# Nanobody substitutions at a helical site on ribosomal protein bS20

The target is bS20, a protein of the bacterial small ribosomal subunit, here from the Patescibacteria group. Its site is a helical surface in the C-terminal half, where hydrophobic side chains lie among lysines, arginines and serines.

Target sequence: MPNTKSAKKALRQAQRRRVVNIRKKRALASTLKNFEKALEAKNKAEALRLFPLVQKELDKSAKTHIITKNTASRKKSRLAARLKKLSA

Starting nanobody (VHH), 118 residues: QVQLQESGGGLVQPGGSLRLSCAASGSISNIIIMGWYRQVPGKERELVATITDNGSTIFADSARGRFTISRGNAKNTVYLQMNNLKPEDTAVYYCWSMYRYGPGFSTWGQGTQVTVSS

The predicted pose of the binder on its target:
């Protein structure tokens, strides 16, 4: 049978991880939303200003397993293409 | 796949000028945008200026009117001419490029220090 102290420690660790993951998901979502707003408004300067932050958040999210590496790569590719089209 | 090398940074007095250069090497035919960002320690990188392969330019408000950006002729080099420099322009300046194809889609240089102080 599992040790009560060991089970309580495992639960505490899982709850801490959940809180951290929620914060990371919110940071990614907020950054993407702001970038998409700039693209939608055709605000070239704002989109270029935000692009490094978007890339940073996608890379962090992949490194910490909030999204897969393949998902991050695809999102970066699509956002770069949209930025390129806006800047043309 | 593309490598960027900055040069031209240094110490300059307020009101002075500097010209930064960024030379691209590798798969350079794929580059569609080149430009400059800058970073003060403890802050995020901020846009300074970009130039597209067709010559279109974009400037941050802080750079407009004082800085110009241009591309070299047959060389894959971008220049940032910075005039009337102010202490608040002190930062590490990073060259940046975006490609049409390939993994990563953009690359940073290693940066060059610009210091404006009396």
């Amino acid at each position: 049978m599992p040790n009560t102290k060991s089970a309580k420690k495992a639960l505490r660790q899982a709850q801490r991880r959940r809180v951290v993951n929620i914060r990371k998901k919110r940071a990614l979502a907020s950054t993407l939303k702001n970038f998409e707003k700039a693209l939608e408004a055709k605000n070239k300067a704002e989109a270029l200003r935000l692009f490094p932050l978007v890339q940073k958040e996608l890379d962090k999210s992949a490194k910490t397993h909030i999204i897969t590496k393949n998902t991050a790569s695809r999102k970066k590719s699509r956002l770069a293409a949209r930025l390129k089209k806006l800047s043309a | 796949q593309v490598q960027l090398q900055e040069s031209g940074g240094g110490l300059v007095q307020p009101g002075g000028s500097l010209r930064l250069s960024c030379a691209a090497s590798g798969s350079i035919s794929n580059i569609i945008i080149m430009g400059w960002y800058r970073q003060v320690p403890g802050k995020e990188r901020e846009l300074v200026a970009t130039i597209t392969d067709n010559g279109s330019t974009i400037f941050a408000d802080s750079a407009r009117g004082r800085f110009t950006i241009s591309r070299g002729n047959a060389k894959n080099t971008v220049y940032l001419q910075m005039n009337n420099l102010k202490p608040e322009d002190t930062a590490v300046y990073y060259c940046w490029s975006m490609y049409r194809y390939g993994p990563g889609f953009s690359t940073w240089g290693q940066g060059t220090q610009v210091t404006v102080s009396s």

Residues are numbered sequentially along each chain, not by an antibody scheme. All structures and binding outcomes here are computed, and none is measured. Each trial modifies the parent, the best design up to that point, and is compared with it.

## Trial 1. I32P + M98F + R100K + F105H

In the starting binder, CDR1 residue Ile32 rests against target Lys84. In CDR3, Met98 contacts target Phe51 and Leu83, Arg100 lies near the like-charged Lys84, and Phe105 covers target Ser77 and Ala80.

Predicted affinity decreases sharply, and the parent is kept. The model finds no reliable pose. Proline may distort CDR1, or phenylalanine may crowd the interface, but the effects cannot be separated.

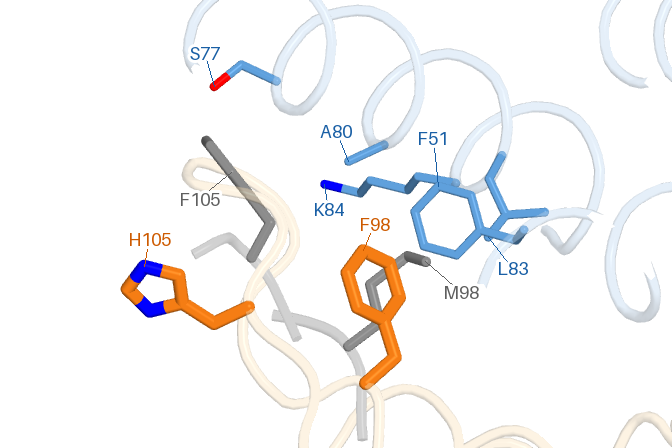
M98F and F105H beside target Phe51, Ser77, Ala80, Leu83 and Lys84, with old side chains in gray, new ones in orange and target residues in blue. Only one of the repeated predictions is pictured each time, with dashes for its possible hydrogen bonds; a bond that most other predictions lack is treated as absent in the text.

## Trial 2. T50R

Binder Thr50, in CDR2, sits against target Leu48.

The substitution causes a large predicted loss and is discarded. No dependable complex emerges. A long, charged side chain probably fits badly where a small one meets a leucine, particularly on a positively charged target.

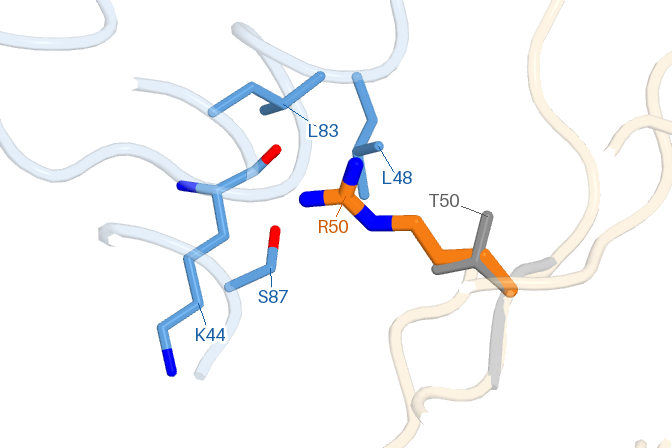
T50R overlaid on the parent's pose, near target Lys44, Leu48, Leu83 and Ser87.

## Trial 3. I32Y

This trial exchanges the binder's Ile32, which touches target Lys84, for an aromatic residue.

Predicted affinity is essentially unchanged, so the parent stays. Tyr32 also lies against Lys84, and a backbone hydrogen bond appears between binder Tyr99 and that lysine. The ring is accommodated without evident benefit in this design.

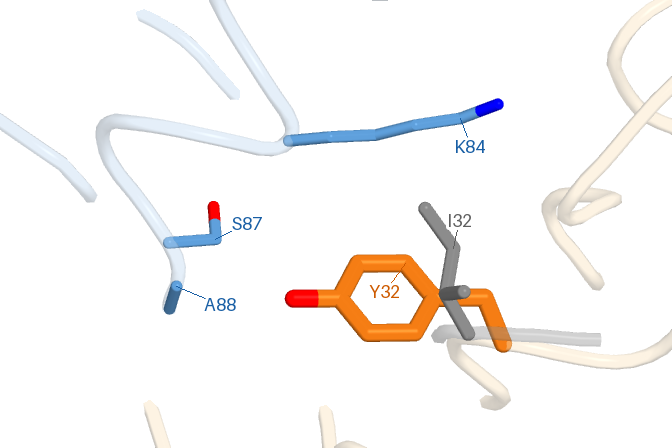
I32Y with target Lys84, Ser87 and Ala88.

## Trial 4. S106T

Binder Ser106, in CDR3, forms a hydrogen bond with target Gln55.

The variant is about as likely to bind as the parent, by the model, and is not adopted. Threonine preserves the bond and adds contact with target Phe51, presumably through its methyl group, but this appears to count for little.

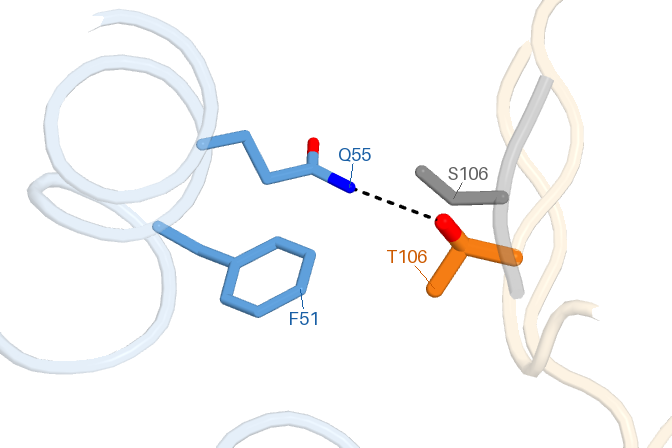
S106T next to target Phe51 and Gln55.

## Trial 5. W96Y

At the base of the binder's CDR3, Trp96 lies across target Leu48 and Phe51.

The variant is a far poorer predicted binder, and tryptophan is retained. The model cannot place it with confidence. Tyrosine is smaller and carries a hydroxyl, so it probably cannot replace the broad indole surface on this hydrophobic patch.

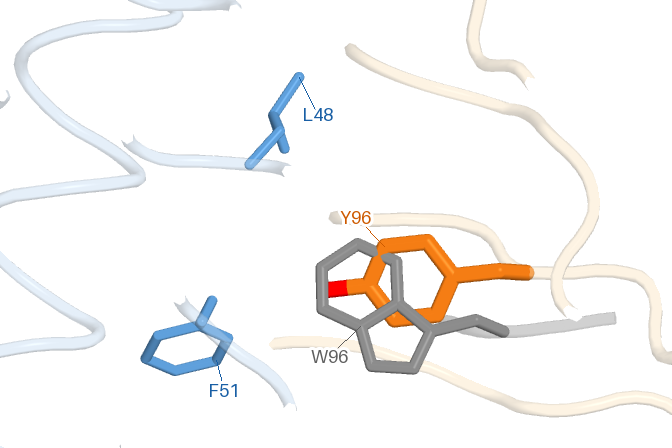
W96Y against target Leu48 and Phe51.

## Trial 6. I33Y + T57P + P103R + G104Y

These binder positions contribute little contact. Ile33 in CDR1 grazes target Ser87, Gly104 in CDR3 grazes target Gln55, and neither Thr57 in CDR2 nor Pro103 in CDR3 consistently reaches the target.

Predicted affinity increases, and this variant becomes the parent. Tyr33 hydrogen-bonds to target Lys44 and Ser87 and packs against Lys44, Leu48 and Leu83. Arg103 hydrogen-bonds to target Ser73 and lies along Arg74 and Ser77. Tyr104 covers target Ala80, Ala81 and Lys84, with a backbone hydrogen bond to Ser77. Pro57 makes no lasting contact.

Meanwhile, binder Met98 leaves Leu83, and Phe105 leaves Ser77 and Ala80. The broader coverage by both loops probably outweighs this, although no single substitution can be credited.

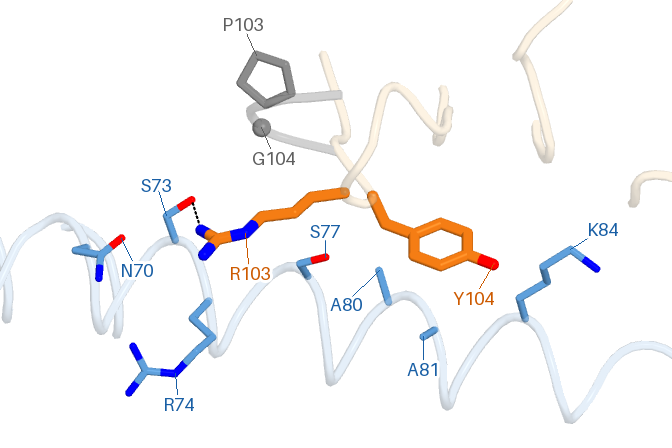
G104Y and P103R, with the previous binder overlaid on the new pose, near target Ser73, Arg74, Ser77, Ala80, Ala81 and Lys84.

## Trial 7. Y33R + I58D + M98L + R103T

Binder Tyr33 spans target Lys44, Leu48, Leu83 and Ser87, while Ile58 in CDR2 contacts Lys44, Ala45 and Leu48. Binder Met98 now touches target Ala80, and Arg103 engages Ser73, Arg74 and Ser77.

The result is a large predicted loss, and none of the substitutions is kept. Arg33 retains only Leu48 and the Ser87 bond. Asp58 forms a salt bridge with Lys44 but leaves Ala45, and Leu98 only brushes target Phe51 and Ala80. Thr103 hydrogen-bonds to Ser77, while binder Tyr104 loses its bond there. Thinner packing and new charges beside Leu48 plausibly cost more than the salt bridge returns.

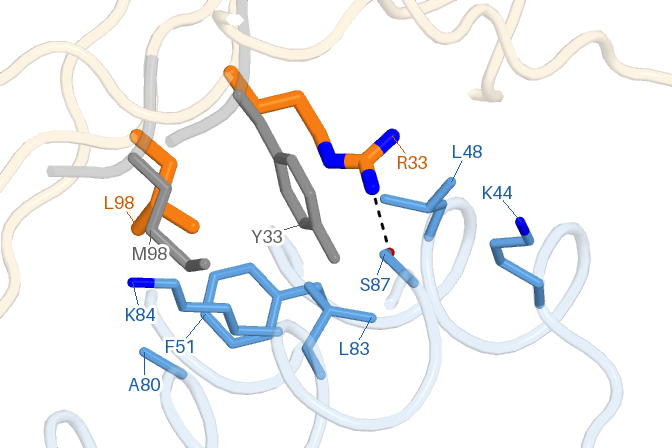
Y33R and M98L among target Lys44, Leu48, Phe51, Ala80, Leu83, Lys84 and Ser87.

## Trial 8. I32Y

The substitution from trial 3 is applied to the current parent, in which binder Ile32 still touches target Lys84.

This variant is a better predicted binder and is carried forward. Tyr32 keeps the Lys84 contact, and its neighbors shift. Binder Tyr33 releases target Lys44 and settles against Ser87, while binder Met98 reaches Leu83 and Lys84. The ring may help seat these residues on the target's C-terminal helix. The contrast with trial 3 shows that a substitution's value can depend on the surrounding sequence.

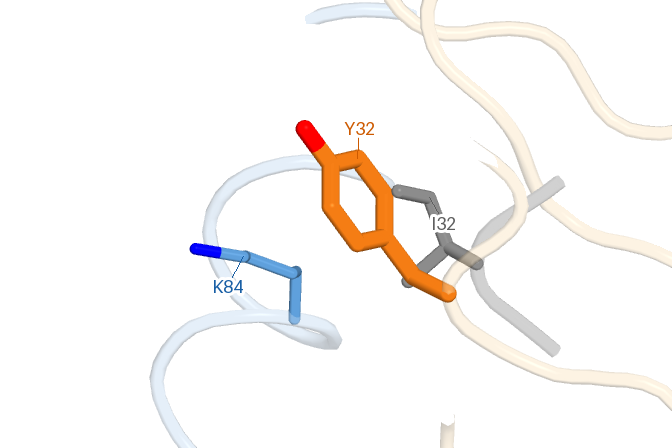
I32Y alongside target Lys84.

## Trial 9. M98L

Binder Met98 now contacts target Ala80, Leu83 and Lys84.

The substitution gives a predicted gain, and Leu98 enters the parent. It keeps Ala80 and Leu83 and trades Lys84 for target Phe51, while binder Trp96 extends to Leu83. A branched, less flexible side chain seems to fit this hydrophobic cluster more snugly. The same substitution was part of trial 7, so a poor combination can conceal a useful component.

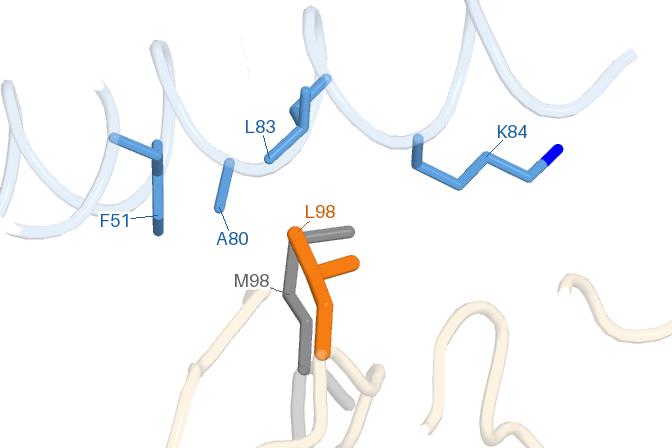
M98L with target Phe51, Ala80, Leu83 and Lys84.

## Trial 10. Y33M

Binder Tyr33 packs against target Leu48, Leu83 and Ser87 and hydrogen-bonds to the backbone of the latter two.

Predicted affinity holds about level, and the parent is unchanged. Met33 keeps Leu48 and Ser87 but makes no hydrogen bonds, and both it and binder Leu98 lose Leu83. The tyrosine's bonds therefore appear dispensable, perhaps because methionine still supplies nonpolar bulk.

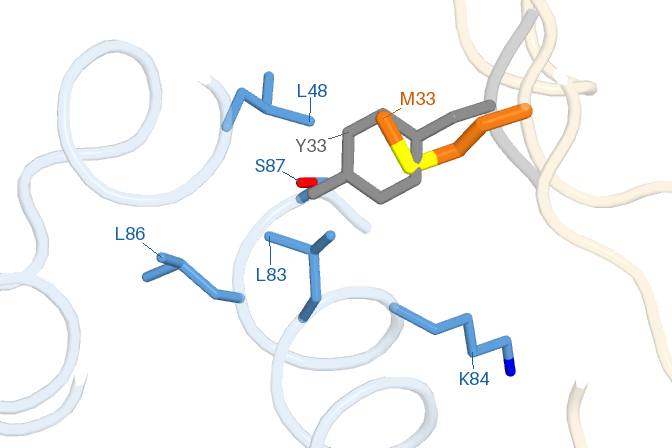
Y33M near target Leu48, Leu83, Lys84, Leu86 and Ser87.

## Trial 11. T50N + T52P + L98P + Y104N

In the binder's CDR2, Thr50 touches target Leu48 and Thr52 touches Ser87. Binder Leu98 meets target Phe51, Ala80 and Leu83, and Tyr104 extends from Ser77 to Lys84.

By the model, the variant is much less likely to bind, and it is set aside. It has no convincing pose. The prolines could deform both loops while the asparagines reduce nonpolar surface, but the responsible change is not isolated.

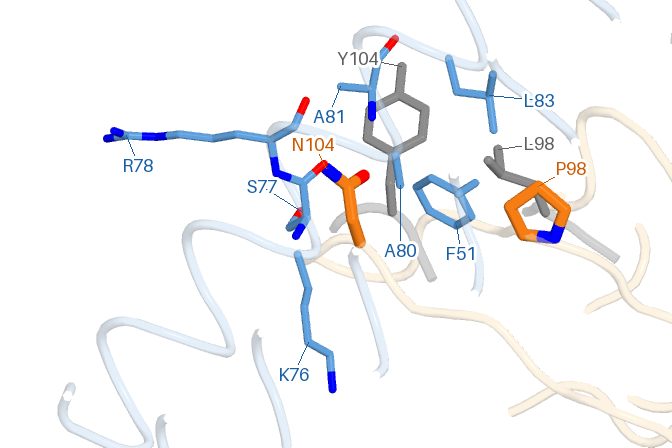
Y104N and L98P overlaid on the parent's pose, near target Phe51, Ser77, Ala80, Ala81 and Leu83.

## Trial 12. R103S

Binder Arg103 hydrogen-bonds to target Ser73 and rests on Ser77.

There is no appreciable predicted gain or loss, and the parent stands. Ser103 makes only a glancing contact with Ser77. The arginine's interactions probably add little at this edge of the site, where its charge also lies near target Arg74.

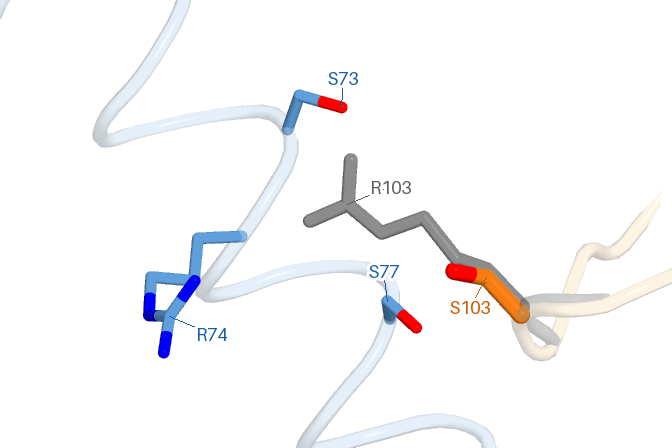
R103S beside target Ser73, Arg74 and Ser77.

## Trial 13. Y32Q

Binder Tyr32, which lies against target Lys84, is replaced by a flexible polar residue.

Predicted affinity decreases, so tyrosine stays. Gln32 still touches Lys84, and binder Tyr33 gains contact with that lysine and a hydrogen bond to Ser87. However, binder Thr52 loses Ser87, and both Trp96 and Leu98 lose target Leu83. Position 32 appears to matter partly through the packing of other residues.

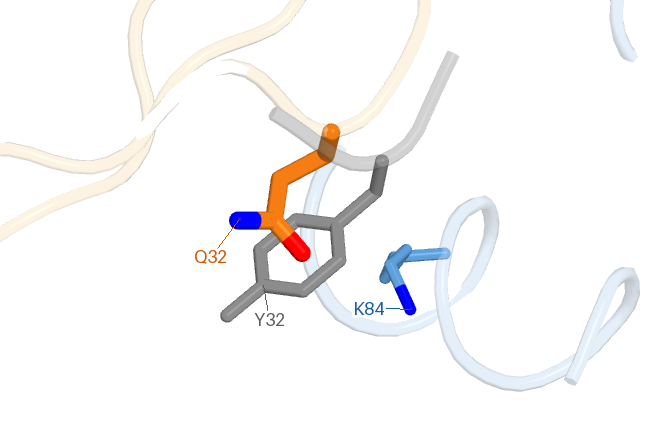
Y32Q at target Lys84.

## Trial 14. Y32L + Y33M + T50D + L98G

Binder Tyr32 contacts target Lys84, Tyr33 bridges Leu48, Leu83 and Ser87, Thr50 touches Leu48, and Leu98 meets Phe51, Ala80 and Leu83.

Predicted affinity decreases steeply, and the variant is dropped. The modelled binder moves to a different surface. Leu32 contacts target Arg18 and Val19, Met33 contacts Val19, Ile22 and Arg23, and Asp50 forms salt bridges with Arg23 and Arg26. Gly98 has no stable partner. Removing the leucine side chain and placing a charge by Leu48 likely undermine the original site together.

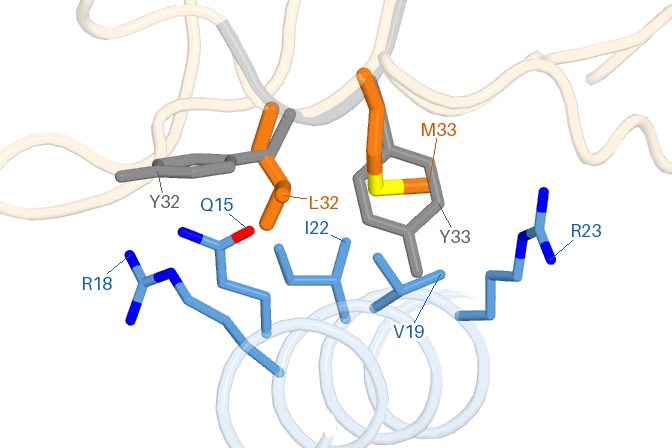
Y33M and Y32L, with the parent overlaid on the variant's pose, near target Gln15, Arg18, Val19, Ile22 and Arg23.

## Trial 15. Y32E

Binder Tyr32, the neighbor of target Lys84, is exchanged for an acidic residue.

The variant is a poorer predicted binder and is not retained. Glu32 forms a salt bridge with Lys84, which binder Tyr33 now also touches. Yet Tyr33 and Trp96 lose their packing against target Leu83, and binder Thr52 loses Ser87. As with glutamine, the surrounding fit loosens, and a probably exposed ion pair does not seem to compensate.

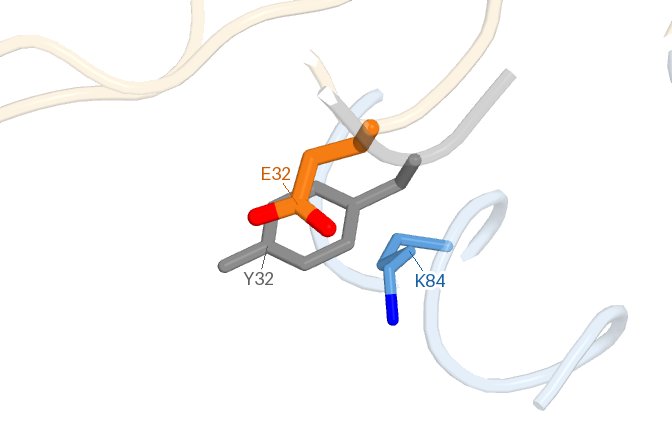
Y32E next to target Lys84.

## Trial 16. Y32N + Y33E + I58T + Y104Q

Binder Tyr32 touches target Lys84, and Tyr33 contacts Leu48, Leu83 and Ser87. Binder Ile58 covers target Lys44, Ala45 and Leu48, while Tyr104 engages Ser77, Ala80, Ala81 and Lys84.

Predicted affinity barely moves, and the parent remains. Asn32 keeps Lys84, Thr58 keeps Ala45 and Leu48, and Gln104 reproduces the tyrosine's contacts. Glu33 forms a salt bridge with Lys44 and a hydrogen bond with Ser87. Binder Ser106 gains target Phe51, whereas binder Leu47 loses Arg49 and Thr52 loses Ser87. The new polar interactions may offset reduced packing, so these substitutions need not be neutral individually.

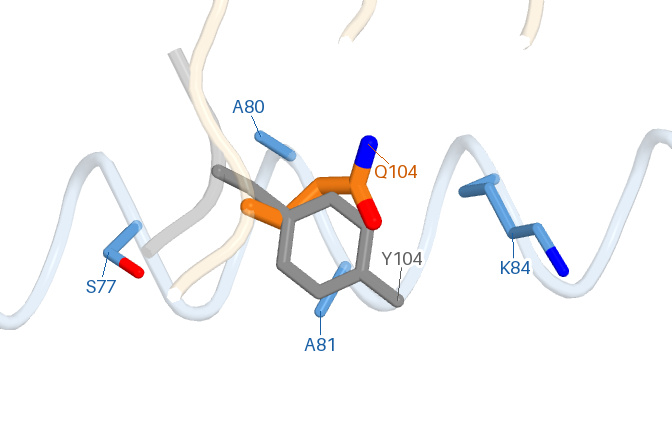
Y104Q with target Ser77, Ala80, Ala81 and Lys84.

## Trial 17. I28N + Y33F + R103S + Y104I

Binder Ile28, in CDR1, has no persistent target contact. Binder Tyr33 hydrogen-bonds to the backbone of target Leu83 and Ser87, Arg103 bonds to Ser73, and Tyr104 has a backbone bond to Ser77.

The combination produces a predicted loss and is not carried forward. Phe33 packs against target Leu48, Leu83, Leu86 and Ser87, and Ile104 against Ala80, Ala81 and Lys84. Neither Asn28 nor Ser103 holds a contact. All the hydrogen bonds just described disappear. Those at positions 33 and 103 were separately dispensable in trials 10 and 12, so the cost may be cumulative, although an effect of Asn28 on CDR1 is also possible.

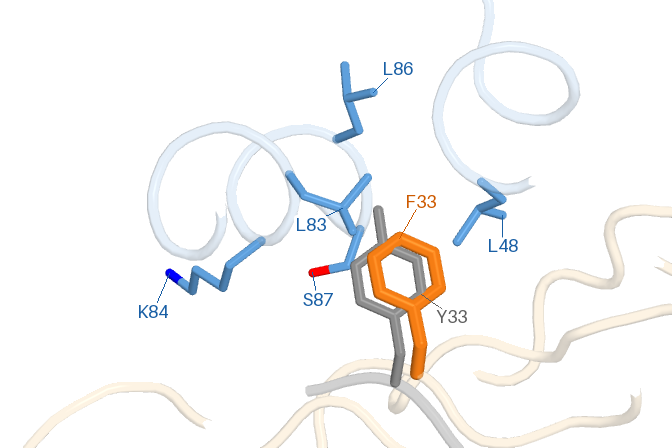
Y33F among target Leu48, Leu83, Lys84, Leu86 and Ser87.

## Trial 18. Y104V

Binder Tyr104 covers target Ala80, Ala81 and Lys84 and makes a backbone hydrogen bond with Ser77.

The variant is a comparable predicted binder and does not replace the parent. Val104 keeps Ala80 and Lys84 but loses Ala81 and the Ser77 bond, and binder Arg103 disengages from Ser73 and Ser77. Modest packing at this end of the site appears sufficient.

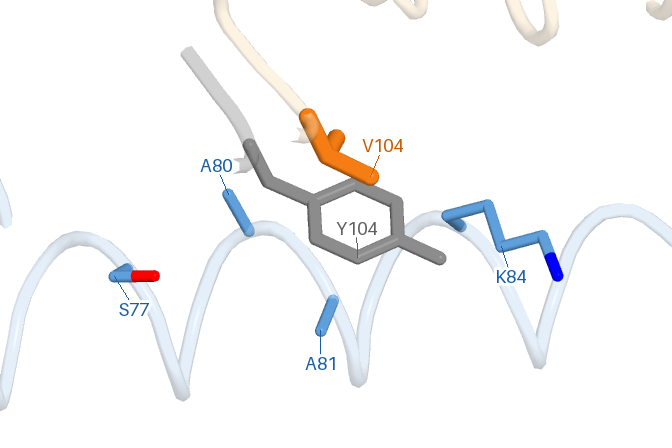
Y104V against target Ser77, Ala80, Ala81 and Lys84.

## The best design and what the target favors

The best design is the one from trial 9, carrying I32Y + I33Y + T57P + M98L + P103R + G104Y. It shows a large predicted gain over the start, and its interface is modelled with confidence.

Final sequence: QVQLQESGGGLVQPGGSLRLSCAASGSISNIYYMGWYRQVPGKERELVATITDNGSPIFADSARGRFTISRGNAKNTVYLQMNNLKPEDTAVYYCWSLYRYGRYFSTWGQGTQVTVSS

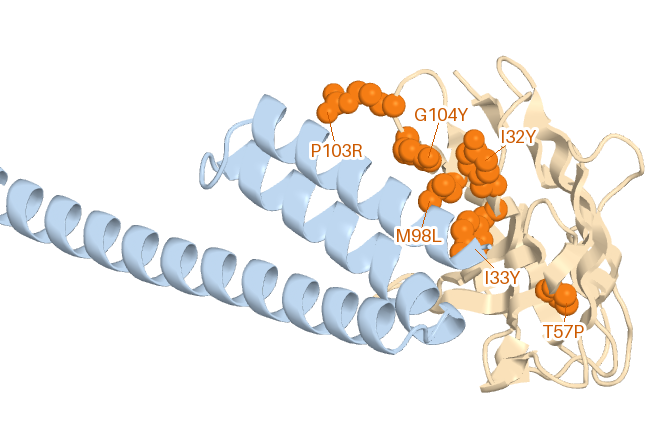
The whole final complex, with the target in pale blue, the binder in pale orange and side chains that differ from the start as orange spheres.

The predictions favor close hydrophobic packing on target Leu48, Phe51, Ala80 and Leu83. On the binder, this means tryptophan at 96, leucine at 98 and the small, uncharged Thr50, with Ile58 alongside. Tyrosine is preferred at 32, against target Lys84, when the neighboring loops are those of the later designs. Binder framework residues Tyr37, Leu47 and Trp108 also cover target Ala45, Leu48, Arg49 and Pro52, and binder Glu44 pairs with target Lys56, but none of these was varied.

Other binder positions are more permissive in the model. Position 33 accepts tyrosine or methionine against target Leu48 and Ser87, position 103 accepts arginine or serine, and position 104 accepts tyrosine or valine over target Ala80 and Lys84.

The predictions argue against arginine at binder position 50, tyrosine at 96, and glutamine or glutamate at 32. Less conclusively, they disfavor proline or glycine at 98 and the removal of several peripheral hydrogen bonds at once. Although the target is strongly basic, no variant with an added salt bridge is a better predicted binder than its parent, so charge pairing should not come at the expense of packing.